Scientist: The target is a 3-hydroxyacyl-CoA dehydrogenase from Microbacteriaceae: MVPHFESAQPAEPFHDHVPFDRDDFFGPQPAGRAELPDPMPVLRNLAHCVVEALAGARELEQLARWVTDDVYRGLEKRVALAARARRVRGARPQRPVFAIGTIRASEPADGVVEAVVLVHQRPRTRAIVIRLEGFDARWRASVLGVL

The starting nanobody, numbered sequentially along its chain, is: EVQLVESGGGVVQPGGSLRLSCAASGFTRKFLMVYWYRQAAGIERELIASIIGTILRAYVDSVKGRFTISRDNSENTMYLQMNSLRAEDTGLYYCARNIGRFFFALGANEDGFSYWGQGTLVTVSS

Structure prediction before any mutation:
Amino acid sequence: MVPHFESAQPAEPFHDHVPFDRDDFFGPQPAGRAELPDPMPVLRNLAHCVVEALAGARELEQLARWVTDDVYRGLEKRVALAARARRVRGARPQRPVFAIGTIRASEPADGVVEAVVLVHQRPRTRAIVIRLEGFDARWRASVLGVL
Amino acid sequence: EVQLVESGGGVVQPGGSLRLSCAASGFTRKFLMVYWYRQAAGIERELIASIIGTILRAYVDSVKGRFTISRDNSENTMYLQMNSLRAEDTGLYYCARNIGRFFFALGANEDGFSYWGQGTLVTVSS
């Protein structure tokens, strides 16, 4: 079977000159791919949970172990904005209706996965962009975008 | 000051091809992600194609096999090759880029920024 990950030249990582990122210096150590579980269920579950959190149907704290602090803070602010928008319209949180579609992923470096997860939610299809990095034998999302 | 300028739009017959360009200026860093949206009259913008890093490309089903997204790092220019064009591809095409570790592309927030061009018009008609 051809792997789901597309192989090409490794993507240039974020050009990060900050060896003193406080989480990297004193936090959990990076893990290699051999020590990590299959990323595909993680990608699918994260995308699912993010959609639910934005709709107000999932407590964001349930994702805290699966994302970095930067990602969590961004999600927190966006979830709060979504909740305020619903209140202004007189709407209340409801379980969203959507389906997780195609997942395209690659491994640009050992212990790193970059992916796009399509989400079909009428009237449109959206994309959730995820970069997973391995820490302490598990994946965490270090970049997350909702397109 | 950051600017994105789309070009390459025009009028083409069904089945024809166009190549759109997105030139970025005022940026001093490579972007992690670049993407194209389109907007038909009276409809919200829809994502159609994206690049993550240098190798991962994703397309919505309606354009798979017909559109190819690419980039030229030496000039910081992005391209969308559109083949086998259909009337329903008519619309205003925007390129977009984000910075930051979290972003929400269809709105601005304090942790991420979406940058958009003014768009380039594609008309597919007989």
């Amino acid at each position: 079977m051809v792997p789901h990950f597309e192989s090409a030249q490794p993507a240039e990582p974020f050009h990060d000159h900050v060896p003193f990122d406080r989480d990297d210096f004193f936090g959990p150590q990076p893990a290699g791919r051999a020590e990590l579980p299959d990323p595909m269920p993680v990608l699918r579950n994260l995308a699912h949970c993010v959609v639910e959190a934005l709709a107000g149907a999932r407590e964001l704290e349930q994702l805290a172990r699966w994302v970095t602090d930067d990602v969590y803070r961004g999600l927190e602010k966006r979830v709060a904005l979504a909740a305020r928008a619903r209140r202004v319209r007189g709407a209340r949180p409801q379980r969203p209706v959507f389906a997780i579609g195609t997942i395209r992923a690659s491994e640009p470096a050992d212990g790193v996965v970059e992916a796009v997860v399509l989400v079909h939610q009428r009237p449109r299809t959206r994309a959730i962009v995820i970069r997973l990095e391995g820490f302490d034998a598990r994946w965490r999302a270090s970049v997350l975008g909702v397109l | 000051e950051v600017q994105l300028v789309e070009s390459g739009g025009g009028v083409v017959q069904p089945g024809g091809s166009l190549r759109l360009s997105c030139a970025a200026s005022g940026f001093t860093r490579k972007f992690l992600m670049v993407y194209w949206y389109r907007q038909a009259a009276g409809i919200e913008r829809e994502l159609i194609a994206s690049i993550i890093g240098t190798i991962l490309r994703a397309y919505v089903d309606s354009v798979k096999g017909r559109f190819t997204i690419s980039r030229d790092n030496s000039e910081n220019t992005m391209y969308l090759q559109m083949n086998s064009l259909r009337a329903e591809d008519t619309g205003l095409y925007y390129c977009a880029r984000n910075i930051g570790r979290f972003f929400f592309a269809l709105g601005a927030n304090e942790d991420g920024f979406s940058y958009w061009g003014q768009g380039t018009l594609v008309t597919v008609s007989s």

Colleague: All structures and binding outcomes here are computed predictions, and none has been measured.

Scientist: Is it true that T54R in the nanobody would leave binding unaffected?

Colleague: Yes, predicted binding is essentially unaffected. T54 in CDR2 has no steady contact, and arginine only grazes target E114, apparently gaining little from their opposite charges. The starting design remains our template.

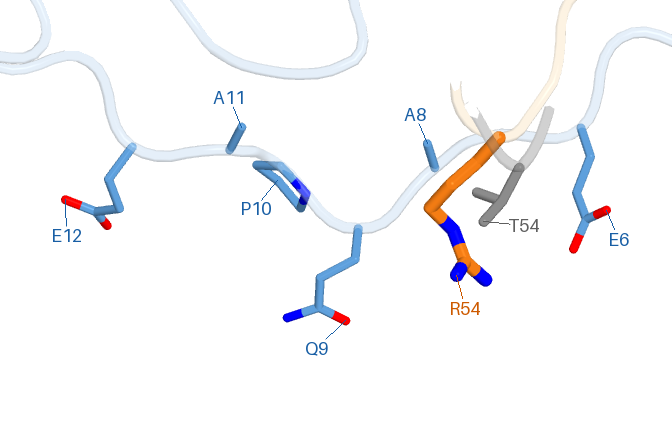
T54R is shown with target E6, Q9 and E12, with the old side chain gray, the new one orange and target residues blue. In every panel, a dashed line is a polar contact in that particular model; the text counts only contacts that most of the models share.

Scientist: Would T54M+R101I count as affinity maturation?

Colleague: No, it erodes predicted affinity. R101 in CDR3 rests against target D70 and forms a backbone hydrogen bond with target L144, while the mutant has no reliable pose. Isoleucine may be a poor neighbour for aspartate, but its effect cannot be separated from that of T54M.

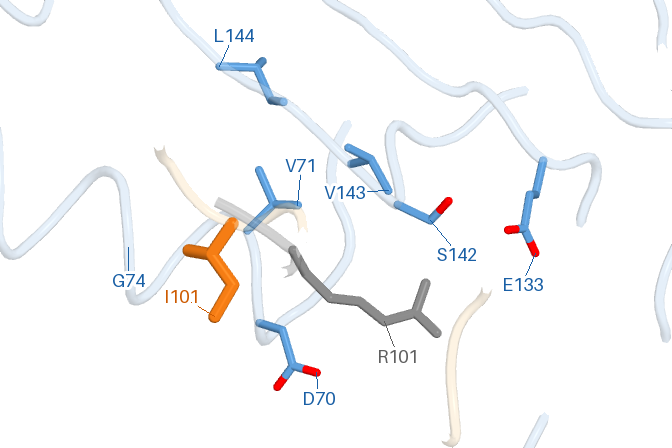
R101I is shown with target D70, S142 and L144.

Scientist: Would F102Y be preferred over the template?

Colleague: No, the template is predicted to bind better. F102 in CDR3 nestles against target helix residues G74, L75 and R78 and strand residue L144. The mutant cannot be placed confidently, but burying tyrosine's added hydroxyl there may be costly.

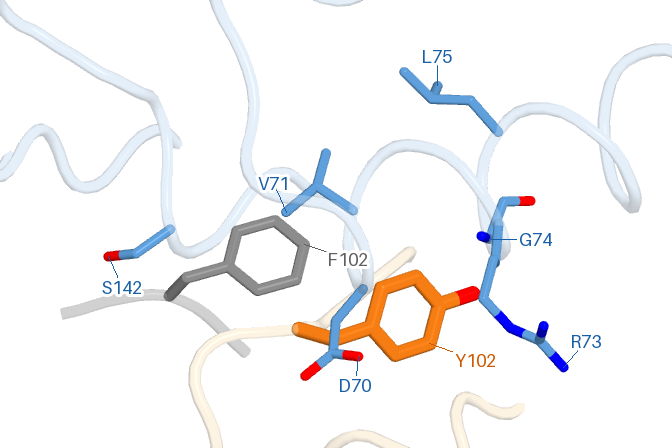
F102Y is shown with target V71, G74 and L75, the old binder laid onto the new pose.

Scientist: Where does I52A fall: stronger binder, weaker binder or no change?

Colleague: Weaker, by prediction. I52 in CDR2 lies against target V116 and V129. Alanine is probably too short to cover these hydrophobic side chains, although its pose is uncertain.

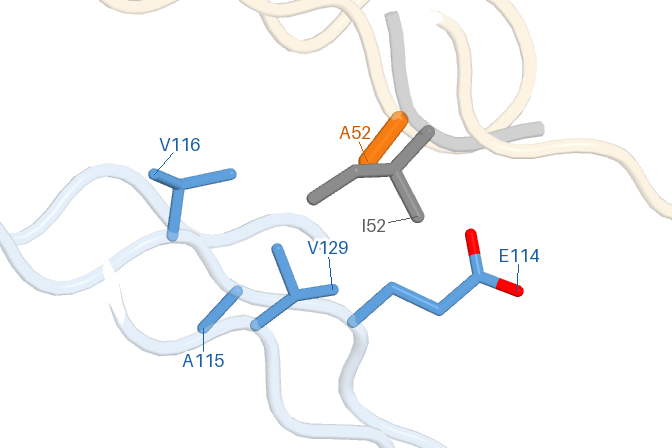
I52A is shown with target V116 and V129.

Scientist: Would F102L leave binding unaffected?

Colleague: No, binding is expected to drop. There is no dependable pose to inspect. Leucine remains hydrophobic, but may fill the space between target L75 and L144 less well than a broad, flat ring.

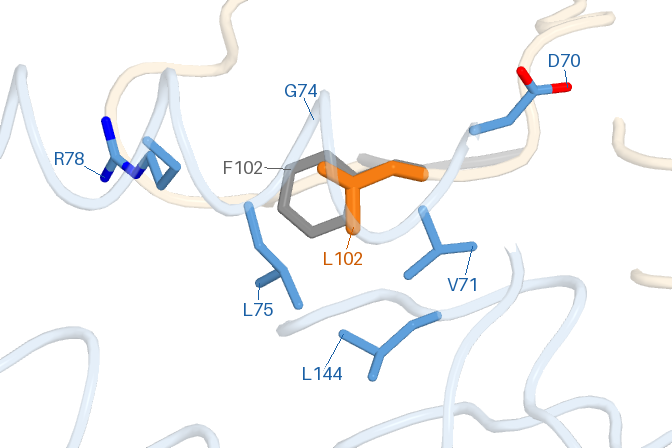
F102L is shown with target G74, L75, R78 and L144.

Scientist: Is F104I an affinity-maturing mutation?

Colleague: No, computed affinity falls. F104 in CDR3 leans on target R78 and V146, whereas the mutant's placement is unresolved. An aromatic face can lie favorably against arginine, which may be what isoleucine lacks.

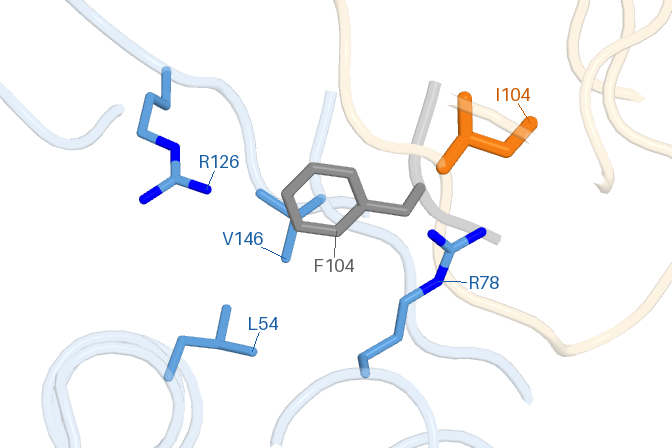
F104I is shown with target L54, R78, R126 and V146.

Scientist: Would F103S engage the target better than the template?

Colleague: No, the predictions favor the template. F103 in CDR3 contacts target L144, G145 and L147, and its backbone hydrogen-bonds to target L144 and V146, as neighbouring strands do. Serine could still form those bonds, yet no trustworthy pose emerges, suggesting that the ring helps hold the pairing in place.

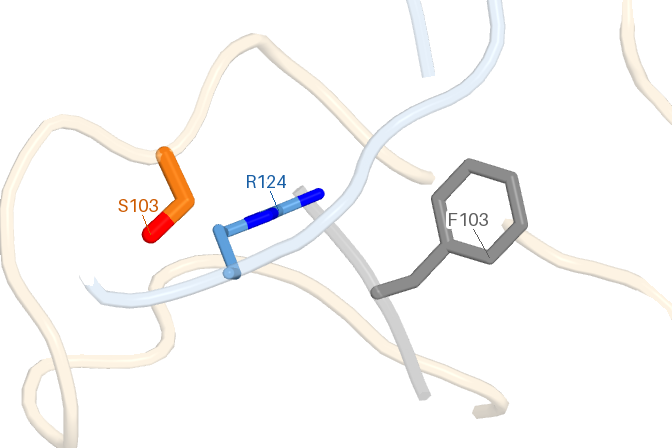
F103S is shown with target R124, the old binder laid onto the new pose.

Scientist: How would you sort F31S+R57T: stronger, weaker or unchanged?

Colleague: It is a stronger predicted binder and becomes the template. Position 31 in CDR1 has no steady contact before or after, while position 57 in CDR2 goes from none to brushing target R104. The pose shifts, bringing binder L32 against target E114. Removing a positive charge near target R104 might help, but neither mutation can be credited alone.

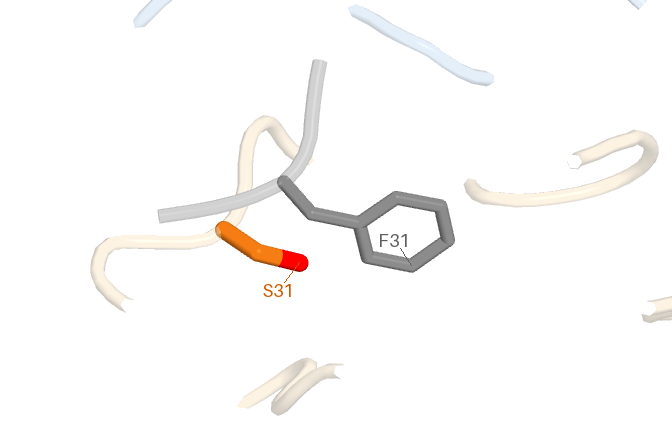
F31S is shown with no target residue close enough to draw.

Scientist: On that template, is it true that F103S+F113S would leave binding unaffected?

Colleague: No, predicted binding drops sharply, and the mutant has no reliable pose. Binder F113 in CDR3 has no steady target contact, though it might support the loop. F103S is already unfavorable alone on the earlier template, so losing that ring probably contributes.

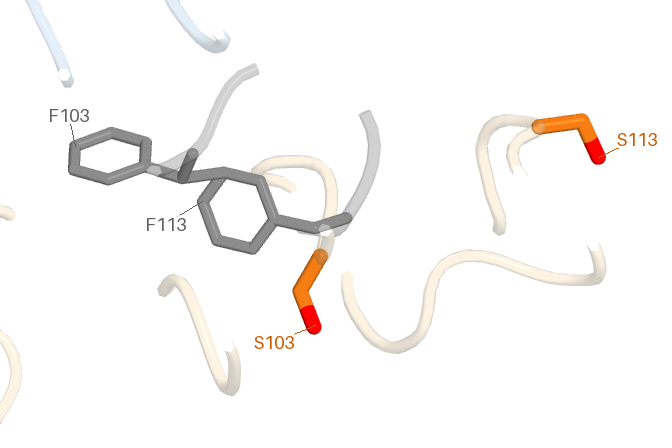
F103S+F113S is shown with the old binder laid onto the new pose and no target residue close enough to draw.

Scientist: Would R29N+L106Q mature affinity?

Colleague: No, modelled affinity stays flat, so the template is kept. Position 29 in CDR1 makes no steady contact either way. L106 in CDR3 skims target R126, V146 and L147, and after a shift in pose glutamine skims target R124 instead. Trading such marginal contacts seems to matter little.

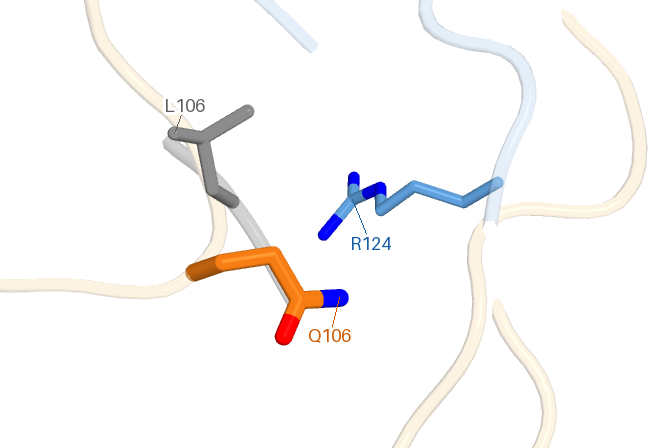
L106Q is shown with target R124, the old binder laid onto the new pose.

Scientist: Would you prefer F102I to the template?

Colleague: No, the template is predicted to bind far better. The mutant cannot be placed with confidence. Isoleucine branches close to the backbone and may fit poorly where phenylalanine lies against the target helix at G74 and L75.

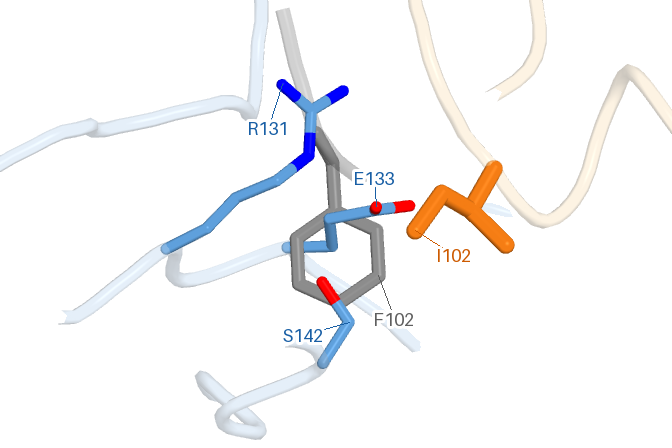
F102I is shown with target R131, E133 and S142, the old binder laid onto the new pose.

Scientist: Which bin does F102E belong in: stronger, weaker or no change?

Colleague: Much weaker in the prediction, with no dependable pose. Glutamate could in principle pair with target R78, but the phenylalanine it replaces also touches target L75 and L144. Burying a charge beside those leucines is probably expensive.

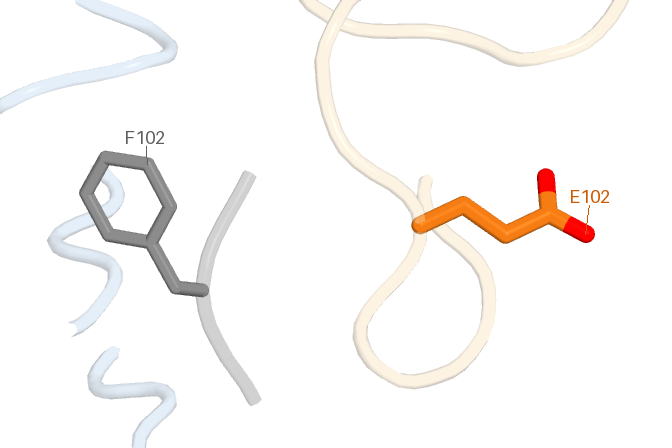
F102E is shown with the old binder laid onto the new pose and no target residue close enough to draw.

Scientist: Would binding be unaffected by F103V+L106P?

Colleague: No, it is expected to fall steeply, and the pose is unresolved. Valine removes the ring lying along target L144, G145 and L147, while proline replaces a lightly contacting leucine and restricts the CDR3 backbone. Either or both could disturb the strand pairing.

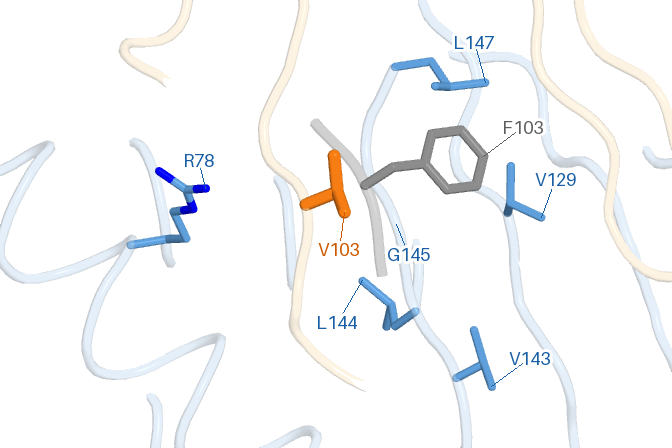
F103V is shown with target V129, L144, G145 and L147.

Scientist: Would F27V be considered affinity-maturing?

Colleague: Yes, it improves predicted affinity and is carried into the template. The pose shifts, but neither residue at this CDR1 position touches the target steadily, so the contacts do not explain the gain.

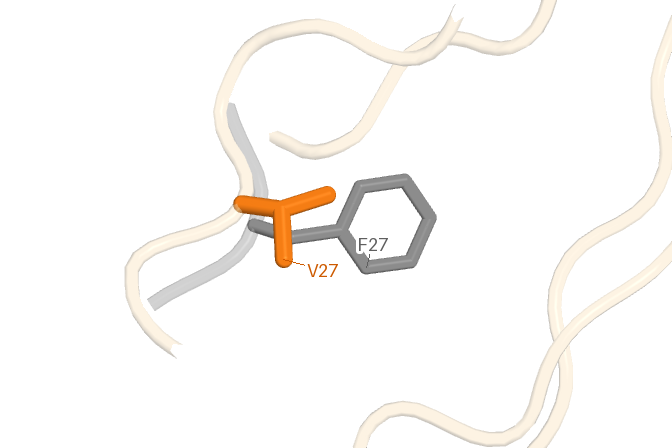
F27V is shown with the old binder laid onto the new pose and no target residue close enough to draw.

Scientist: Would G53L be preferred over this template?

Colleague: Yes, it is predicted to bind better, and it is kept. G53 in CDR2 hardly reaches target E114, whereas leucine settles against target E114, V129 and V143, plausibly filling space over the sheet.

The pose also moves. Binder T54 now touches and hydrogen-bonds to target E114, and binder I55 gains a backbone hydrogen bond to target R104, while binder L32 loses contact with target E114, V129 and I130. The benefit may come from this whole rearrangement.

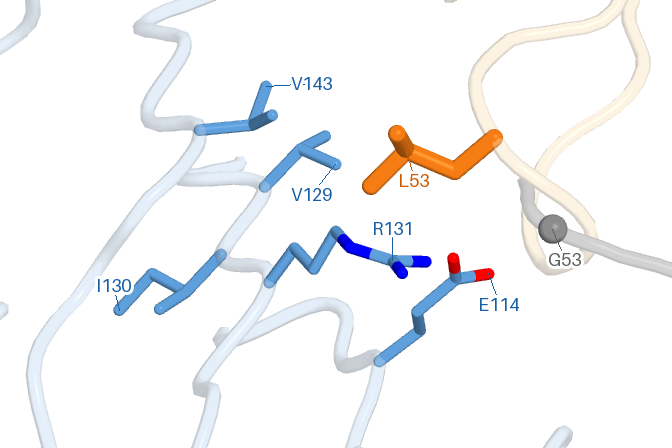
G53L is shown with target E114, V129, R131 and V143.

Scientist: Is L32F a stronger binder, a weaker one or no different?

Colleague: Stronger, as modelled, and it becomes the template. L32 in CDR1 contacts target V143, and phenylalanine keeps that contact while reaching target R131. The larger ring probably offers a surface suited to both valine and arginine.

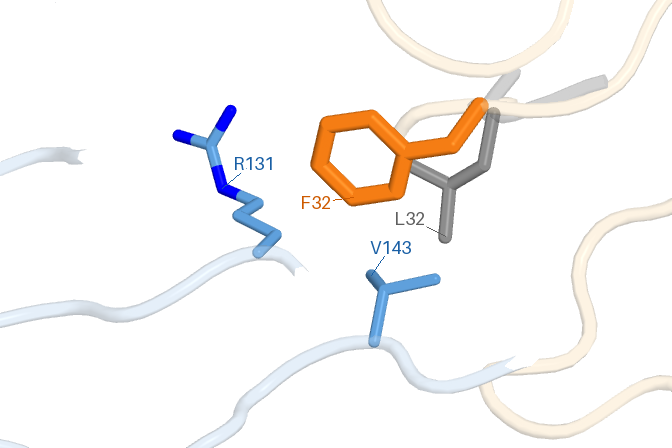
L32F is shown with target R131 and V143.

Scientist: Is it true that R29K+F103Y would leave binding as it is?

Colleague: No, predicted binding drops greatly. In this template, binder R29 forms a salt bridge with target D70, which lysine only grazes. Binder Y103 keeps the backbone hydrogen bonds but loses the packing against target V129, L144, G145 and L147.

As the pose shifts, binder I52 and L56 gain hydrophobic contacts, but binder F32 leaves target R131 and binder L106 leaves target L147. The hydroxyl may suit this nonpolar patch poorly, though the lost salt bridge could also matter.

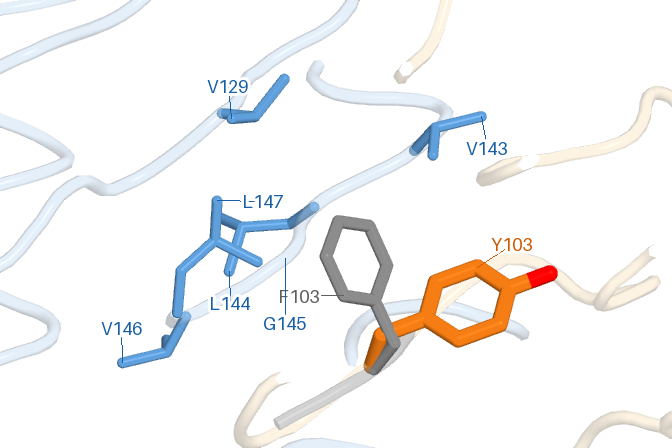
F103Y is shown with target V129, L144, G145, V146 and L147.

Scientist: Would F103T mature affinity?

Colleague: No, it severely erodes computed affinity. Threonine retains the backbone bonds to target L144 and V146 but gives up the ring's packing. New contacts from binder I52 to target V129 and L147, and from binder F102 to target V146, do not compensate. This single mutation suggests that backbone pairing is insufficient without the side chain's fit.

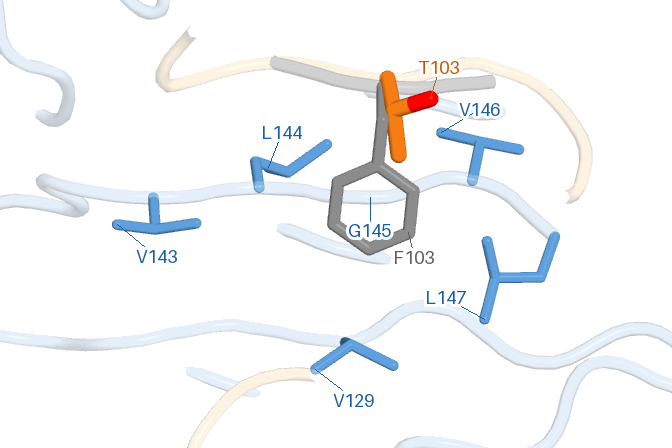
F103T is shown with target V129, L144, G145, V146 and L147.

Scientist: Which design is best overall?

Colleague: It is F27V+F31S+L32F+G53L+R57T, predicted to bind far better than the start, with a confidently modelled interface: EVQLVESGGGVVQPGGSLRLSCAASGVTRKSFMVYWYRQAAGIERELIASIILTILTAYVDSVKGRFTISRDNSENTMYLQMNSLRAEDTGLYYCARNIGRFFFALGANEDGFSYWGQGTLVTVSS

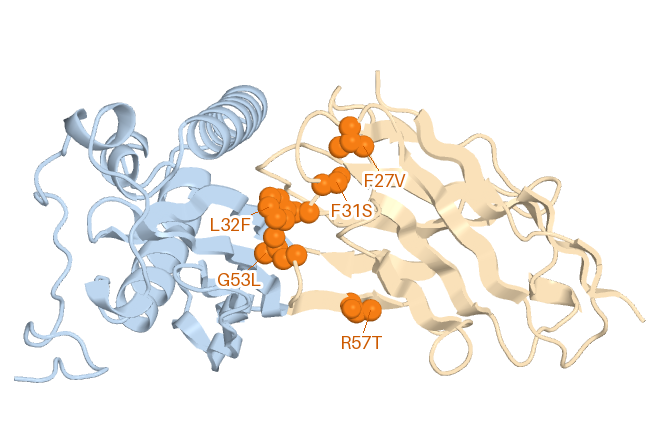
The final complex is shown with the target pale blue, the binder pale orange and side chains that differ from the start as orange spheres.

Scientist: What does this target want from a binder?

Colleague: The predictions favor a CDR3 that pairs with the target backbone at L144 and V146 through binder R101 and F103, and presents a run of phenylalanines. Binder F102 fits between the target helix and L144, binder F103 covers the hydrophobic patch around target V129 and L147, and binder F104 meets target R78 and V146.

Beside that core, they favor hydrophobic bulk over the target sheet, with leucine at binder position 53 and phenylalanine at 32. Polar contacts complete the modelled interface: binder T54 with target E114, the backbone bond from binder I55 to target R104, and binder R29 with target D70. F27V and the F31S+R57T pair are also favored, for less clear reasons.

They argue against shrinking binder I52 to alanine, making T54M+R101I, or replacing the phenylalanines at binder positions 102 to 104. At 102, even tyrosine and leucine lower predicted binding, so the ring's shape and its nonpolar character both appear to matter.